# Mutations in a minibinder against a Spirochaetales polysaccharide deacetylase

The target was a polysaccharide deacetylase family protein from Spirochaetales, or possibly one domain of it.

Target sequence: MITAYLTIDDVPSKITPSIVDYLSQKQIEPIMFCWGKRVQNNKKNAIYALQHKMLLQNHSFTHPRFSDLSLDQSIEEIEKTETVLESLYKEAGVTRPFKLFRFPFGDKGGQNEDALQDYLKNHGFTQLDHSGILPSEYEKIDIPKNQADCFDVKWTFDYAEYQVRPNAGFSVEDSISRANVRFGTPYGDHPKNGAAPAKVKAEQIILIHDHEETEAMHKNYFEDLINALLLRGMRFVKPIRRLD

Starting binder sequence: SEYDRQMDLLFQEALDAFEHGQMDEGVNLLLLAIEVAEFSGDPARVESAYAEARALVRRFFYR

Backbone model:
Amino acid sequence: MITAYLTIDDVPSKITPSIVDYLSQKQIEPIMFCWGKRVQNNKKNAIYALQHKMLLQNHSFTHPRFSDLSLDQSIEEIEKTETVLESLYKEAGVTRPFKLFRFPFGDKGGQNEDALQDYLKNHGFTQLDHSGILPSEYEKIDIPKNQADCFDVKWTFDYAEYQVRPNAGFSVEDSISRANVRFGTPYGDHPKNGAAPAKVKAEQIILIHDHEETEAMHKNYFEDLINALLLRGMRFVKPIRRLD
Amino acid sequence: SEYDRQMDLLFQEALDAFEHGQMDEGVNLLLLAIEVAEFSGDPARVESAYAEARALVRRFFYR
């Protein structure tokens, strides 16, 4: 059995309520990483998500590549969205349990990477409790310690469905093929059918996106992609923050 | 062998992830390729998988 945290980038949009309804029906509690600017432009949908037990967290204000920013600009992007989230939680009457941040594009800030990790640590941001990949496994392949022990939220599987666009040549079926490579085909006919290892580690962090553009290309893409993981025996569990 | 083909696919996906700045996904794909090698039961394949994973880590994390 594969356990996972569900994480959703680029919340909110016009389709956020239908995503929330589907997840509520499935009893899945995700983390939703929000652009502060999109929250301001779609506050009703963000409040709806909070009132339905979705955890909204920081994905910068305008979703820039942090390597293109000065350190001061980077901190401003984070703090503006923290201010937006603080006001949003108060308005919705919901207590925010902890602070999480995910870098847009996975871009950790280039020359500012170390300073941004110090900033995140010193301002109460943390990683999720991720038992599926141990620091010792990172050391065995020479990953630098500061990359393995980070304070932003990573992922272990990206559906990459954001690529589904007109004339892009990438479909929701291509995203499902990525799941076949990582987790095997459904029905337990499993790792021999595409090299999926016999042991997929527990505590996956799944990345999917809240994009109207993807919905326009494939109606109900979000539901189809989550159902595909459920069909492969994945169980979504309540996200737990790393405790130090 | 089928194990070698599967490992090659995962290493290629890891390389693609690193080239697109998806560093965490790339690392996870390297670890998955090593698990395929370990499942094969062939110590030489395991050693080769670690060598290739470390080479990619050196290329993308120490530049």
């Amino acid at each position: 059995m594969i356990t996972a945290y569900l994480t959703i980038d680029d919340v909110p949009s016009k389709i956020t309520p239908s995503i929330v309804d589907y997840l509520s029906q499935k009893q899945i509690e995700p983390i939703m990483f929000c652009w502060g600017k999109r929250v301001q432009n779609n506050k009703k949908n963000a409040i709806y998500a909070l009132q339905h037990k979705m955890l909204l967290q920081n994905h910068s204000f305008t979703h820039p590549r942090f390597s293109d920013l000065s350190l001061d600009q980077s901190i401003e992007e984070i703090e503006k969205t923290e201010t937006v989230l603080e006001s949003l939680y108060k308005e919705a009457g919901v207590t925010r349990p902890f602070k999480l941040f995910r870098f847009p594009f996975g871009d950790k800030g280039g020359q500012n990477e170390d300073a941004l990790q110090d900033y995140l640590k010193n301002h109460g941001f943390t990683q999720l409790d991720h038992s599926g990949i141990l620091p010792s496994e990172y050391e065995k392949i020479d990953i630098p310690k500061n990359q393995a022990d980070c304070f932003d939220v990573k992922w272990t599987f990206d559906y990459a469905e954001y690529q589904v666009r007109p004339n892009a040549g990438f479909s929701v079926e291509d995203s499902i093929s990525r799941a076949n490579v990582r987790f095997g085909t459904p029905y337990g006919d499993h790792p021999k059918n595409g090299a999926a290892p016999a042991k997929v580690k527990a505590e996956q962090i799944i990345l999917i996106h809240d994009h109207e553009e993807t919905e326009a290309m494939h109606k109900n893409y979000f539901e189809d992609l989550i159902n595909a993981l459920l069909l492969r025996g994945m169980r979504f569990v309540k996200p737990i923050r790393r405790l130090d | 062998s089928e194990y070698d083909r599967q490992m090659d696919l995962l290493f290629q996906e890891a390389l693609d992830a690193f080239e697109h700045g998806q560093m965490d996904e790339g690392v996870n794909l390297l670890l998955l390729a090593i698990e395929v090698a370990e499942f094969s039961g062939d110590p030489a394949r395991v050693e080769s998988a670690y060598a290739e994973a470390r080479a990619l880590v050196r290329r993308f994390f120490y530049r």

All structures were computed, and every binding outcome was inferred from them rather than measured.

## Helix 2 and its neighbours

The first mutant changed the binder's Met23 to Lys and Tyr50 to Phe. Met23 had no stable partner, while Tyr50 lay against the target's Lys140 and Ile141. The pair was predicted to improve binding and became the running best. Lys23 formed a salt bridge with target Glu113, a plausible source of the gain, and Phe50 kept the same packing without a hydroxyl.

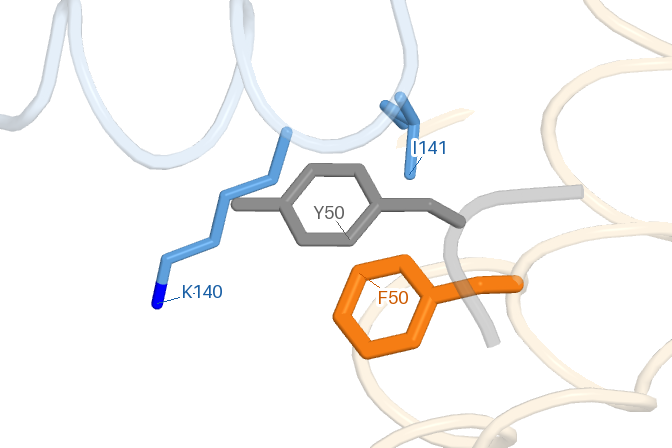
Tyr50 to Phe beside target Lys140 and Ile141, with the old side chain gray, the new one orange and target residues blue. The close-ups each come from a single predicted structure, whose polar contacts are dashed; the text counts only contacts that most of the models share.

Glu35, salt-bridged to target Arg182, was next mutated to Tyr, together with Phe50 to His. Predicted binding was essentially unchanged, and neither mutation was kept. Tyr35 hydrogen-bonded to the target's Glu137 and Arg182 and packed on Val181, but His50 only grazed Lys140 and Ile141. A gain and a loss may have cancelled.

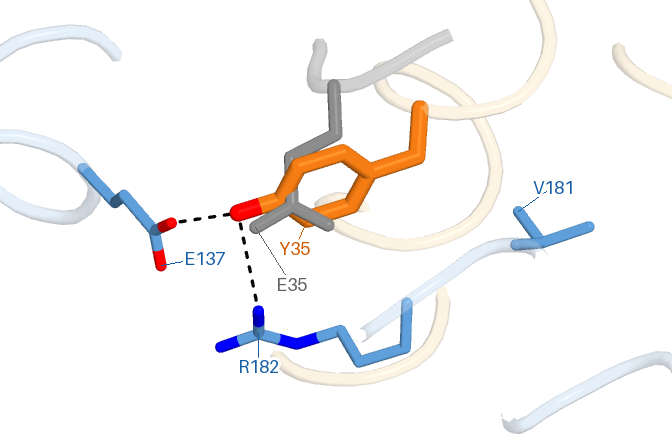
Glu35 to Tyr with target Glu137, Val181 and Arg182.

Another mutant combined Glu35 to Arg with Leu29 to Lys, where the leucine had just brushed target Arg178. It was expected to bind about as well as the running best, which stayed in place. Lys29 sat near the like charge of Arg178, and Arg35 made little contact, so the bridge to target Arg182 appeared dispensable.

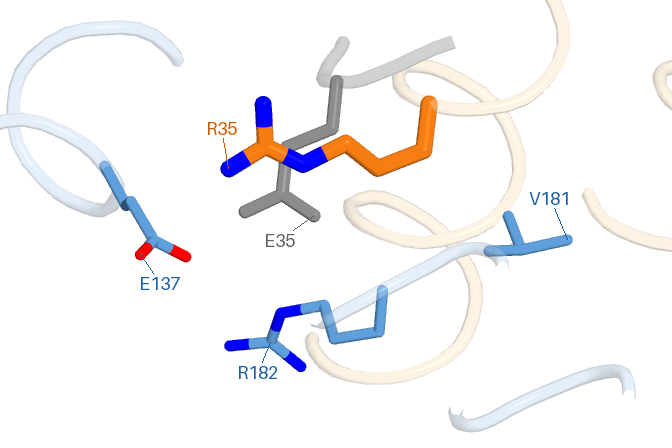
Glu35 to Arg with target Glu137, Val181 and Arg182.

Asp24 to Gln was paired with Asn28 to Gln. Asp24 had bridged to the target's Lys108 and packed on Lys154, while Asn28 had hydrogen-bonded to the backbone of target Trp155. These mutations were predicted to impair binding and were dropped. Gln24 found hydrogen bonds to target Tyr138 and the Trp155 backbone, but Gln28 merely retained packing on Thr156. The new bonds probably could not make up for the lost salt bridge and Asn28's lost bond.

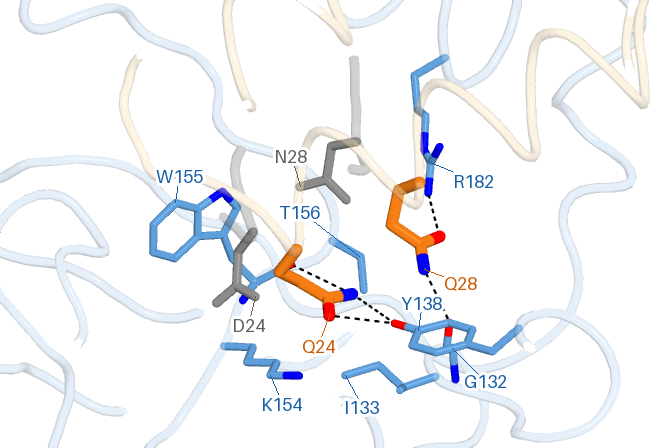
Asp24 to Gln and Asn28 to Gln with target Tyr138, Lys154, Trp155 and Thr156.

## The hydrophobic contacts around target Ile141 and Ile143

Asn28 was then changed to Leu, and Leu30, which rested on target Ile141, to Phe. The result was expected to be a much weaker binder and was discarded. No reliable bound arrangement emerged, leaving the cause uncertain. Leucine cannot make Asn28's side-chain hydrogen bond, and the phenylalanine ring may have been too bulky.

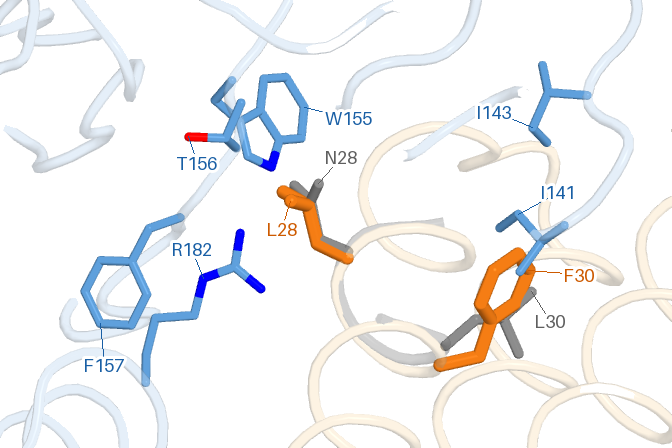
Asn28 to Leu and Leu30 to Phe, overlaid on the earlier pose, with target Ile141, Trp155 and Thr156.

Ile34 to Tyr and Phe61 to Gln followed. Ile34 had scarcely reached target Ile141, whereas Phe61 covered the target's Ile143, Pro144 and Gln147. This mutant was predicted to impair binding severely and was set aside. It could not be placed with confidence. Losing the ring from a largely nonpolar patch was a likely cost, although crowding by Tyr34 was also possible.

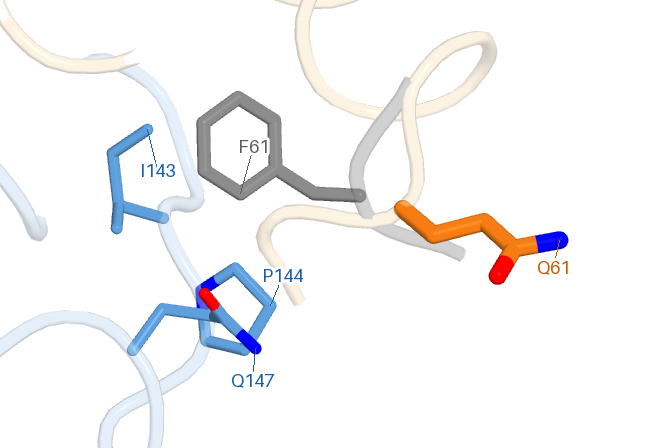
Phe61 to Gln, overlaid on the earlier pose, with target Ile143, Pro144 and Gln147.

Leu31, packed against the target's Glu137 and Ile141, was mutated to Thr, while Glu35, the partner of target Arg182, became Pro. A far weaker binder was expected, and the running best stood. The modelled complex was too uncertain to interpret. Since position 35 had tolerated losing its charge, proline's distortion of helix 2 or threonine's smaller nonpolar surface seemed likelier causes.

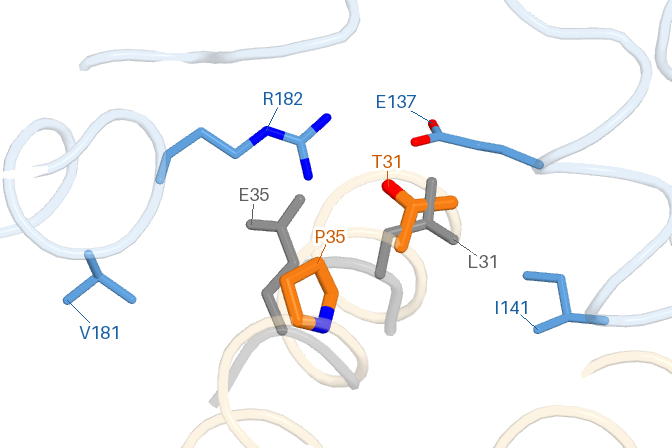
Leu31 to Thr and Glu35 to Pro, overlaid on the earlier pose, with target Glu137, Ile141, Val181 and Arg182.

## The binder's loops and the start of helix 2

Two loop mutations, Gly21 to Gln and Tyr62 to Phe, were made together. Gly21 had lightly touched target residues Gly106 to Lys108, and Tyr62 had packed on target Pro144 while hydrogen-bonding to the Asp142 backbone. Binding was predicted to stay about the same, so neither was retained. Gln21 leaned on target Asp107, and Phe62 kept only the packing, suggesting that the hydroxyl's bond was not essential.

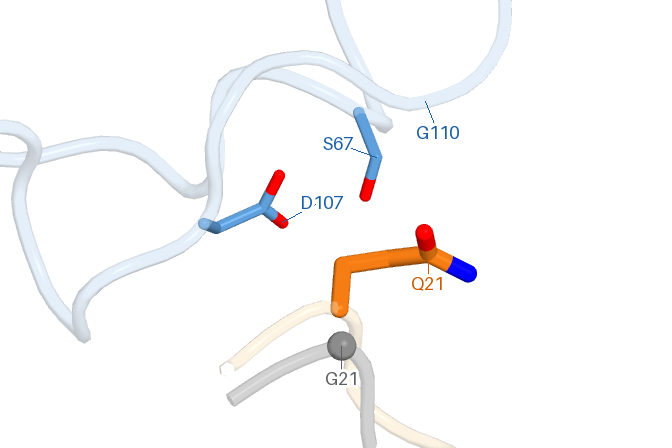
Gly21 to Gln with target Ser67, Asp107 and Gly110.

Gln22 to Glu was combined with Glu25 to Lys. Gln22 had hydrogen-bonded to the backbone of target Phe105. Glu25 had bonded to the target's Trp155 and Arg178, but lay near the like charge of Asp158. The mutant was predicted to improve binding greatly and became the running best. Glu22 formed a salt bridge with target Arg65, and Lys25 hydrogen-bonded to target Tyr162. The backbones of binder residues 23 and 24 now bonded to that of target Gly106, although Asn28 lost its bond to the Trp155 backbone. Better charge matching probably helped seat this end of the helix, but the two contributions could not be separated.

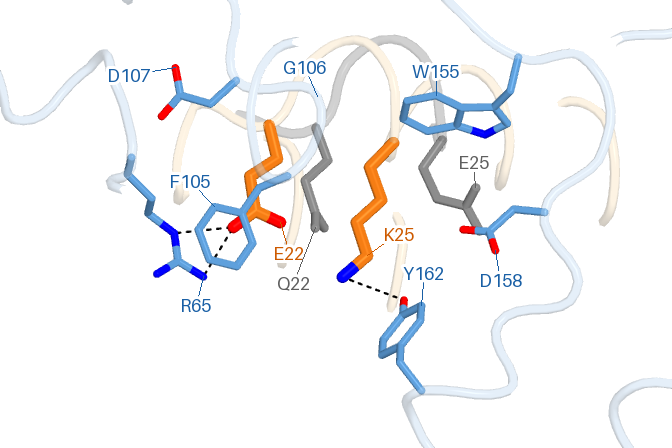
Gln22 to Glu and Glu25 to Lys with target Arg65, Phe105, Asp158 and Tyr162.

## Helix 2 along target Trp155, Val181 and Arg182

Asn28 to Ser and Glu35 to Asp shortened two side chains. Asn28 by then packed on target Trp155 and bonded to the Thr156 backbone, while Glu35 still bridged to target Arg182. This mutant was expected to be a stronger binder and took over as the running best. Ser28 hydrogen-bonded to Trp155, and Asp35 bridged to both Arg182 and Lys192 of the target. Binder Arg54 also gained a salt bridge with target Asp142, though Lys25 lost its bond to Tyr162. The shorter residues may have allowed a closer fit.

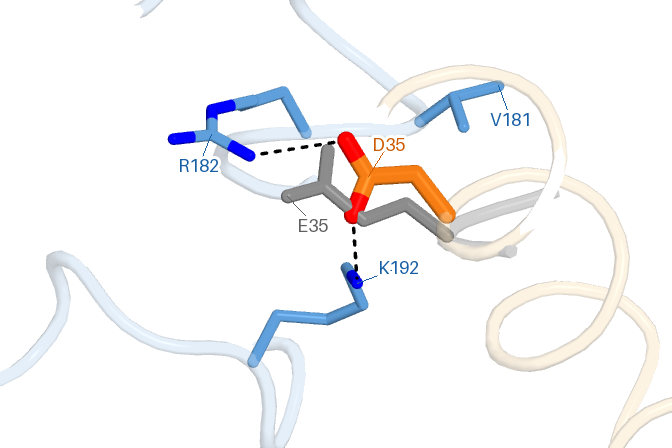
Glu35 to Asp with target Val181, Arg182 and Lys192.

Leu31 to Phe and Tyr62 to His altered residues that had touched, respectively, the target's Glu137 and Ile141 and its Asp142 and Pro144. With no appreciable change in predicted binding, both were left behind. Phe31 kept the leucine's partners, whereas His62 held no lasting contact, again suggesting a minor role for position 62.

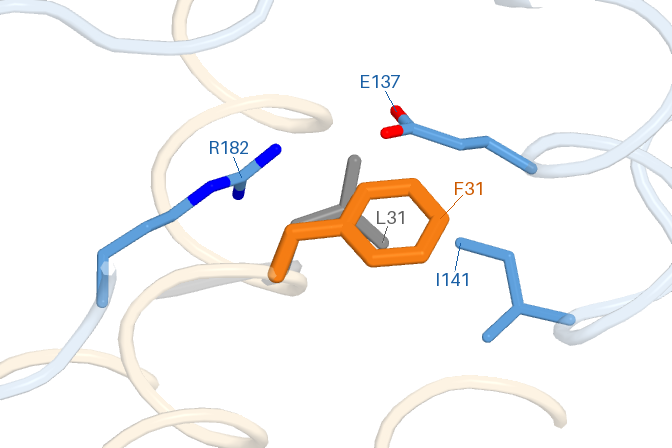
Leu31 to Phe with target Glu137, Ile141 and Arg182.

Lys25, now only loosely touching the target, was changed to Gln. Phe39, which lay on the target's Asn180, Val181 and His190, became Asn. Comparable binding was expected, and the running best remained. Gln25 hydrogen-bonded to target Asp158 and Tyr162, and Asn39 to the Val181 backbone, perhaps offsetting the lost ring. Position 25 apparently did not need a positive charge.

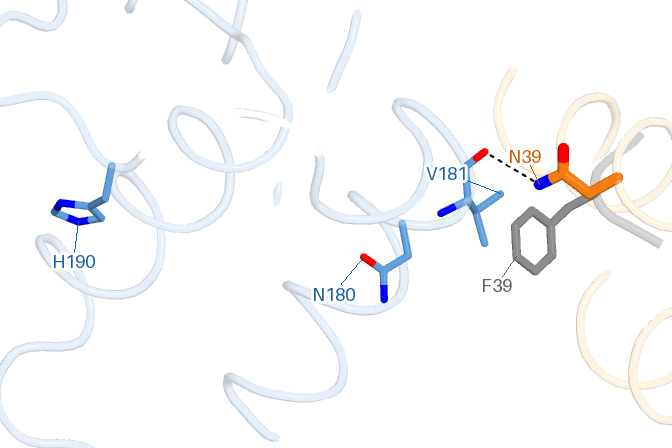
Phe39 to Asn with target Asn180, Val181 and His190.

Asp24 to Lys came with Lys25 to Ala. Unlike its loosely engaged neighbour, Asp24 bridged to the target's Lys108 and Lys154 and packed on Gly106 and Trp155. The mutations were predicted to impair binding greatly and were rejected. No dependable pose was obtained. Placing a positive charge between the target's lysines was the likeliest cause, in keeping with the milder setback for the mutant carrying neutral Gln24.

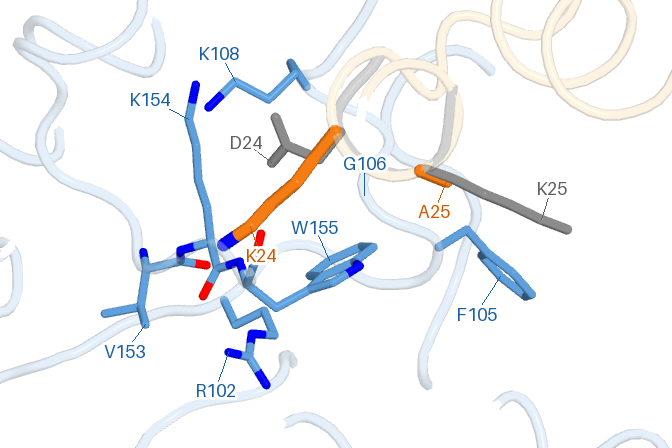
Asp24 to Lys and Lys25 to Ala, overlaid on the earlier pose, with target Gly106, Lys108, Lys154 and Trp155.

Leu31 to Phe, at the contact with target Glu137 and Ile141, was tried again with Leu29 to Asn, at the fringe near target Arg178. The mutant was expected to be neither stronger nor weaker and was not adopted. Asn29 remained marginal. Phe31 added packing on target Tyr138, possibly balanced by the loss of salt bridges from the binder's Asp35, Glu38 and Arg54.

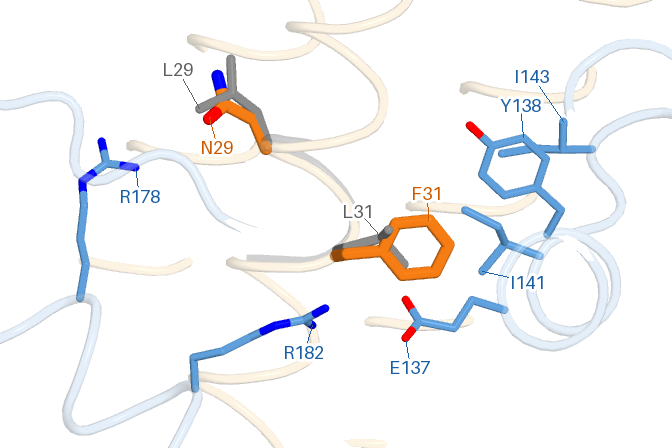
Leu29 to Asn and Leu31 to Phe with target Glu137, Tyr138, Ile141 and Arg178.

Asp35 to Ala and Phe39 to Leu replaced the residues facing the target's Arg182 and Lys192 and its Asn180, Val181 and His190. A weaker binder was expected, so the running best was kept. Ala35 still packed but formed no salt bridges, Leu39 hardly reached Val181, and binder Asp24 lost its hold on target Gly106. Each position had tolerated other substitutions, so weakening both without polar bonds in exchange may have caused the decline.

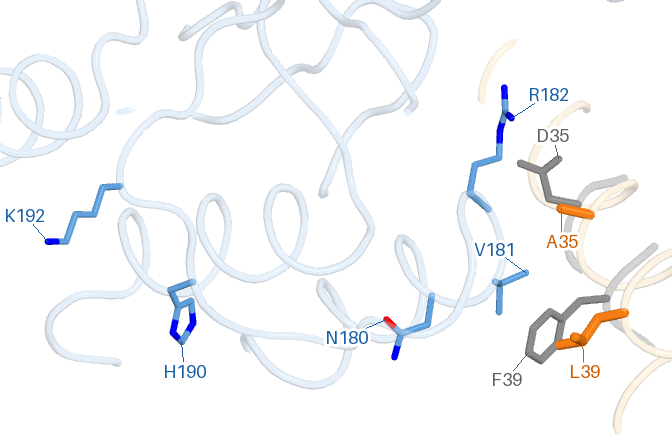
Asp35 to Ala and Phe39 to Leu with target Val181, Arg182, His190 and Lys192.

## Contacts with target Arg65 and the Lys140 to Asp142 segment

Leu10, which skimmed target Arg178, was mutated to Phe, and Glu22, bridged to target Arg65, to Asp. The combination was predicted to impair binding and was not carried forward. Phe10 packed on Arg178. Asp22 kept the bridge but lay near target Asp107, and the binder's Asp24 lost its backbone bond to target Gly106. The shorter acid may have met repulsion and displaced the loop, though Phe10 could also have contributed.

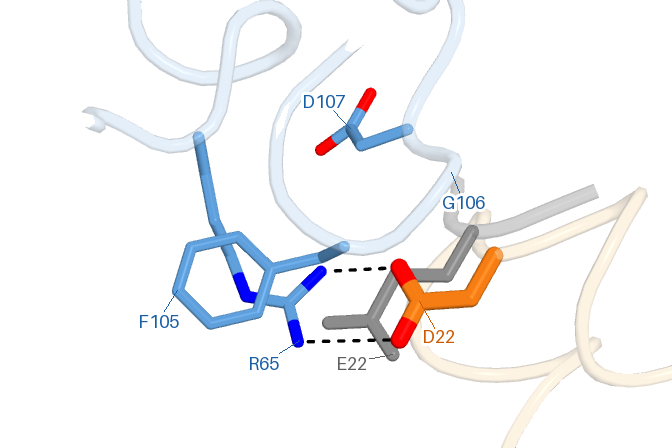
Glu22 to Asp with target Arg65, Phe105, Gly106 and Asp107.

Gly21 to Lys was paired with Arg54 to Glu. Gly21 had grazed the target loop containing Lys108, while Arg54 had bonded to the backbone of target Lys140, packed on Ile141 and bridged to Asp142. This was expected to be a far weaker binder and was abandoned. Its placement was unreliable, but Glu54 would probably have repelled Asp142. Position 21 had accepted Gln, although a lysine near Lys108 might have added to the penalty.

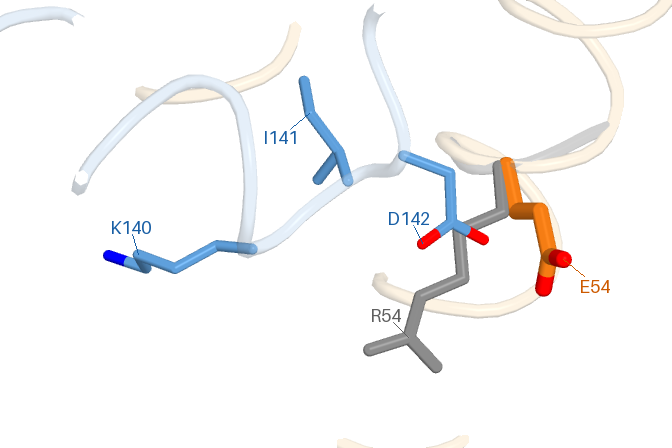
Arg54 to Glu, overlaid on the earlier pose, with target Lys140, Ile141 and Asp142.

## What the target wants from a binder

The best design overall carried Gln22 to Glu, Met23 to Lys, Glu25 to Lys, Asn28 to Ser, Glu35 to Asp and Tyr50 to Phe. It had a confidently modelled interface and was expected to be a much stronger binder than the starting design.

Final binder sequence: SEYDRQMDLLFQEALDAFEHGEKDKGVSLLLLAIDVAEFSGDPARVESAFAEARALVRRFFYR

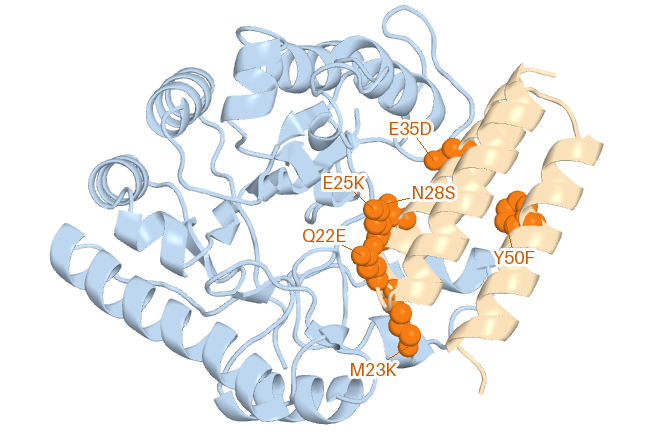
The whole final complex, with the target pale blue, the binder pale orange and side chains that differ from the start as orange spheres.

Because mutations came in pairs, the preferences of single positions remained inferences. The predictions favored matched charges around the start of helix 2: binder Glu22 for target Arg65, Lys23 for Glu113, and Asp24 for Lys108 and Lys154. Lys or Gln suited position 25, near target Asp158, and a small polar Ser28 suited target Trp155. Further along, they favored Asp35 against target Arg182 and Lys192, with Phe39 on Val181 and His190.

They also favored nonpolar cover for the target's Ile141 and Ile143, supplied by binder Val27, Leu30, Leu31, Phe50, Ala53, Val57 and Phe61, with Arg54 pairing with target Asp142. Positions 29 and 62 appeared permissive, and position 31 accepted Phe. The changes to avoid, judging from the predictions, were removing or reversing the charge at 24, reversing it at 54, shortening Glu22, placing Leu or Gln at 28, putting proline within helix 2, and making 31 or 61 polar.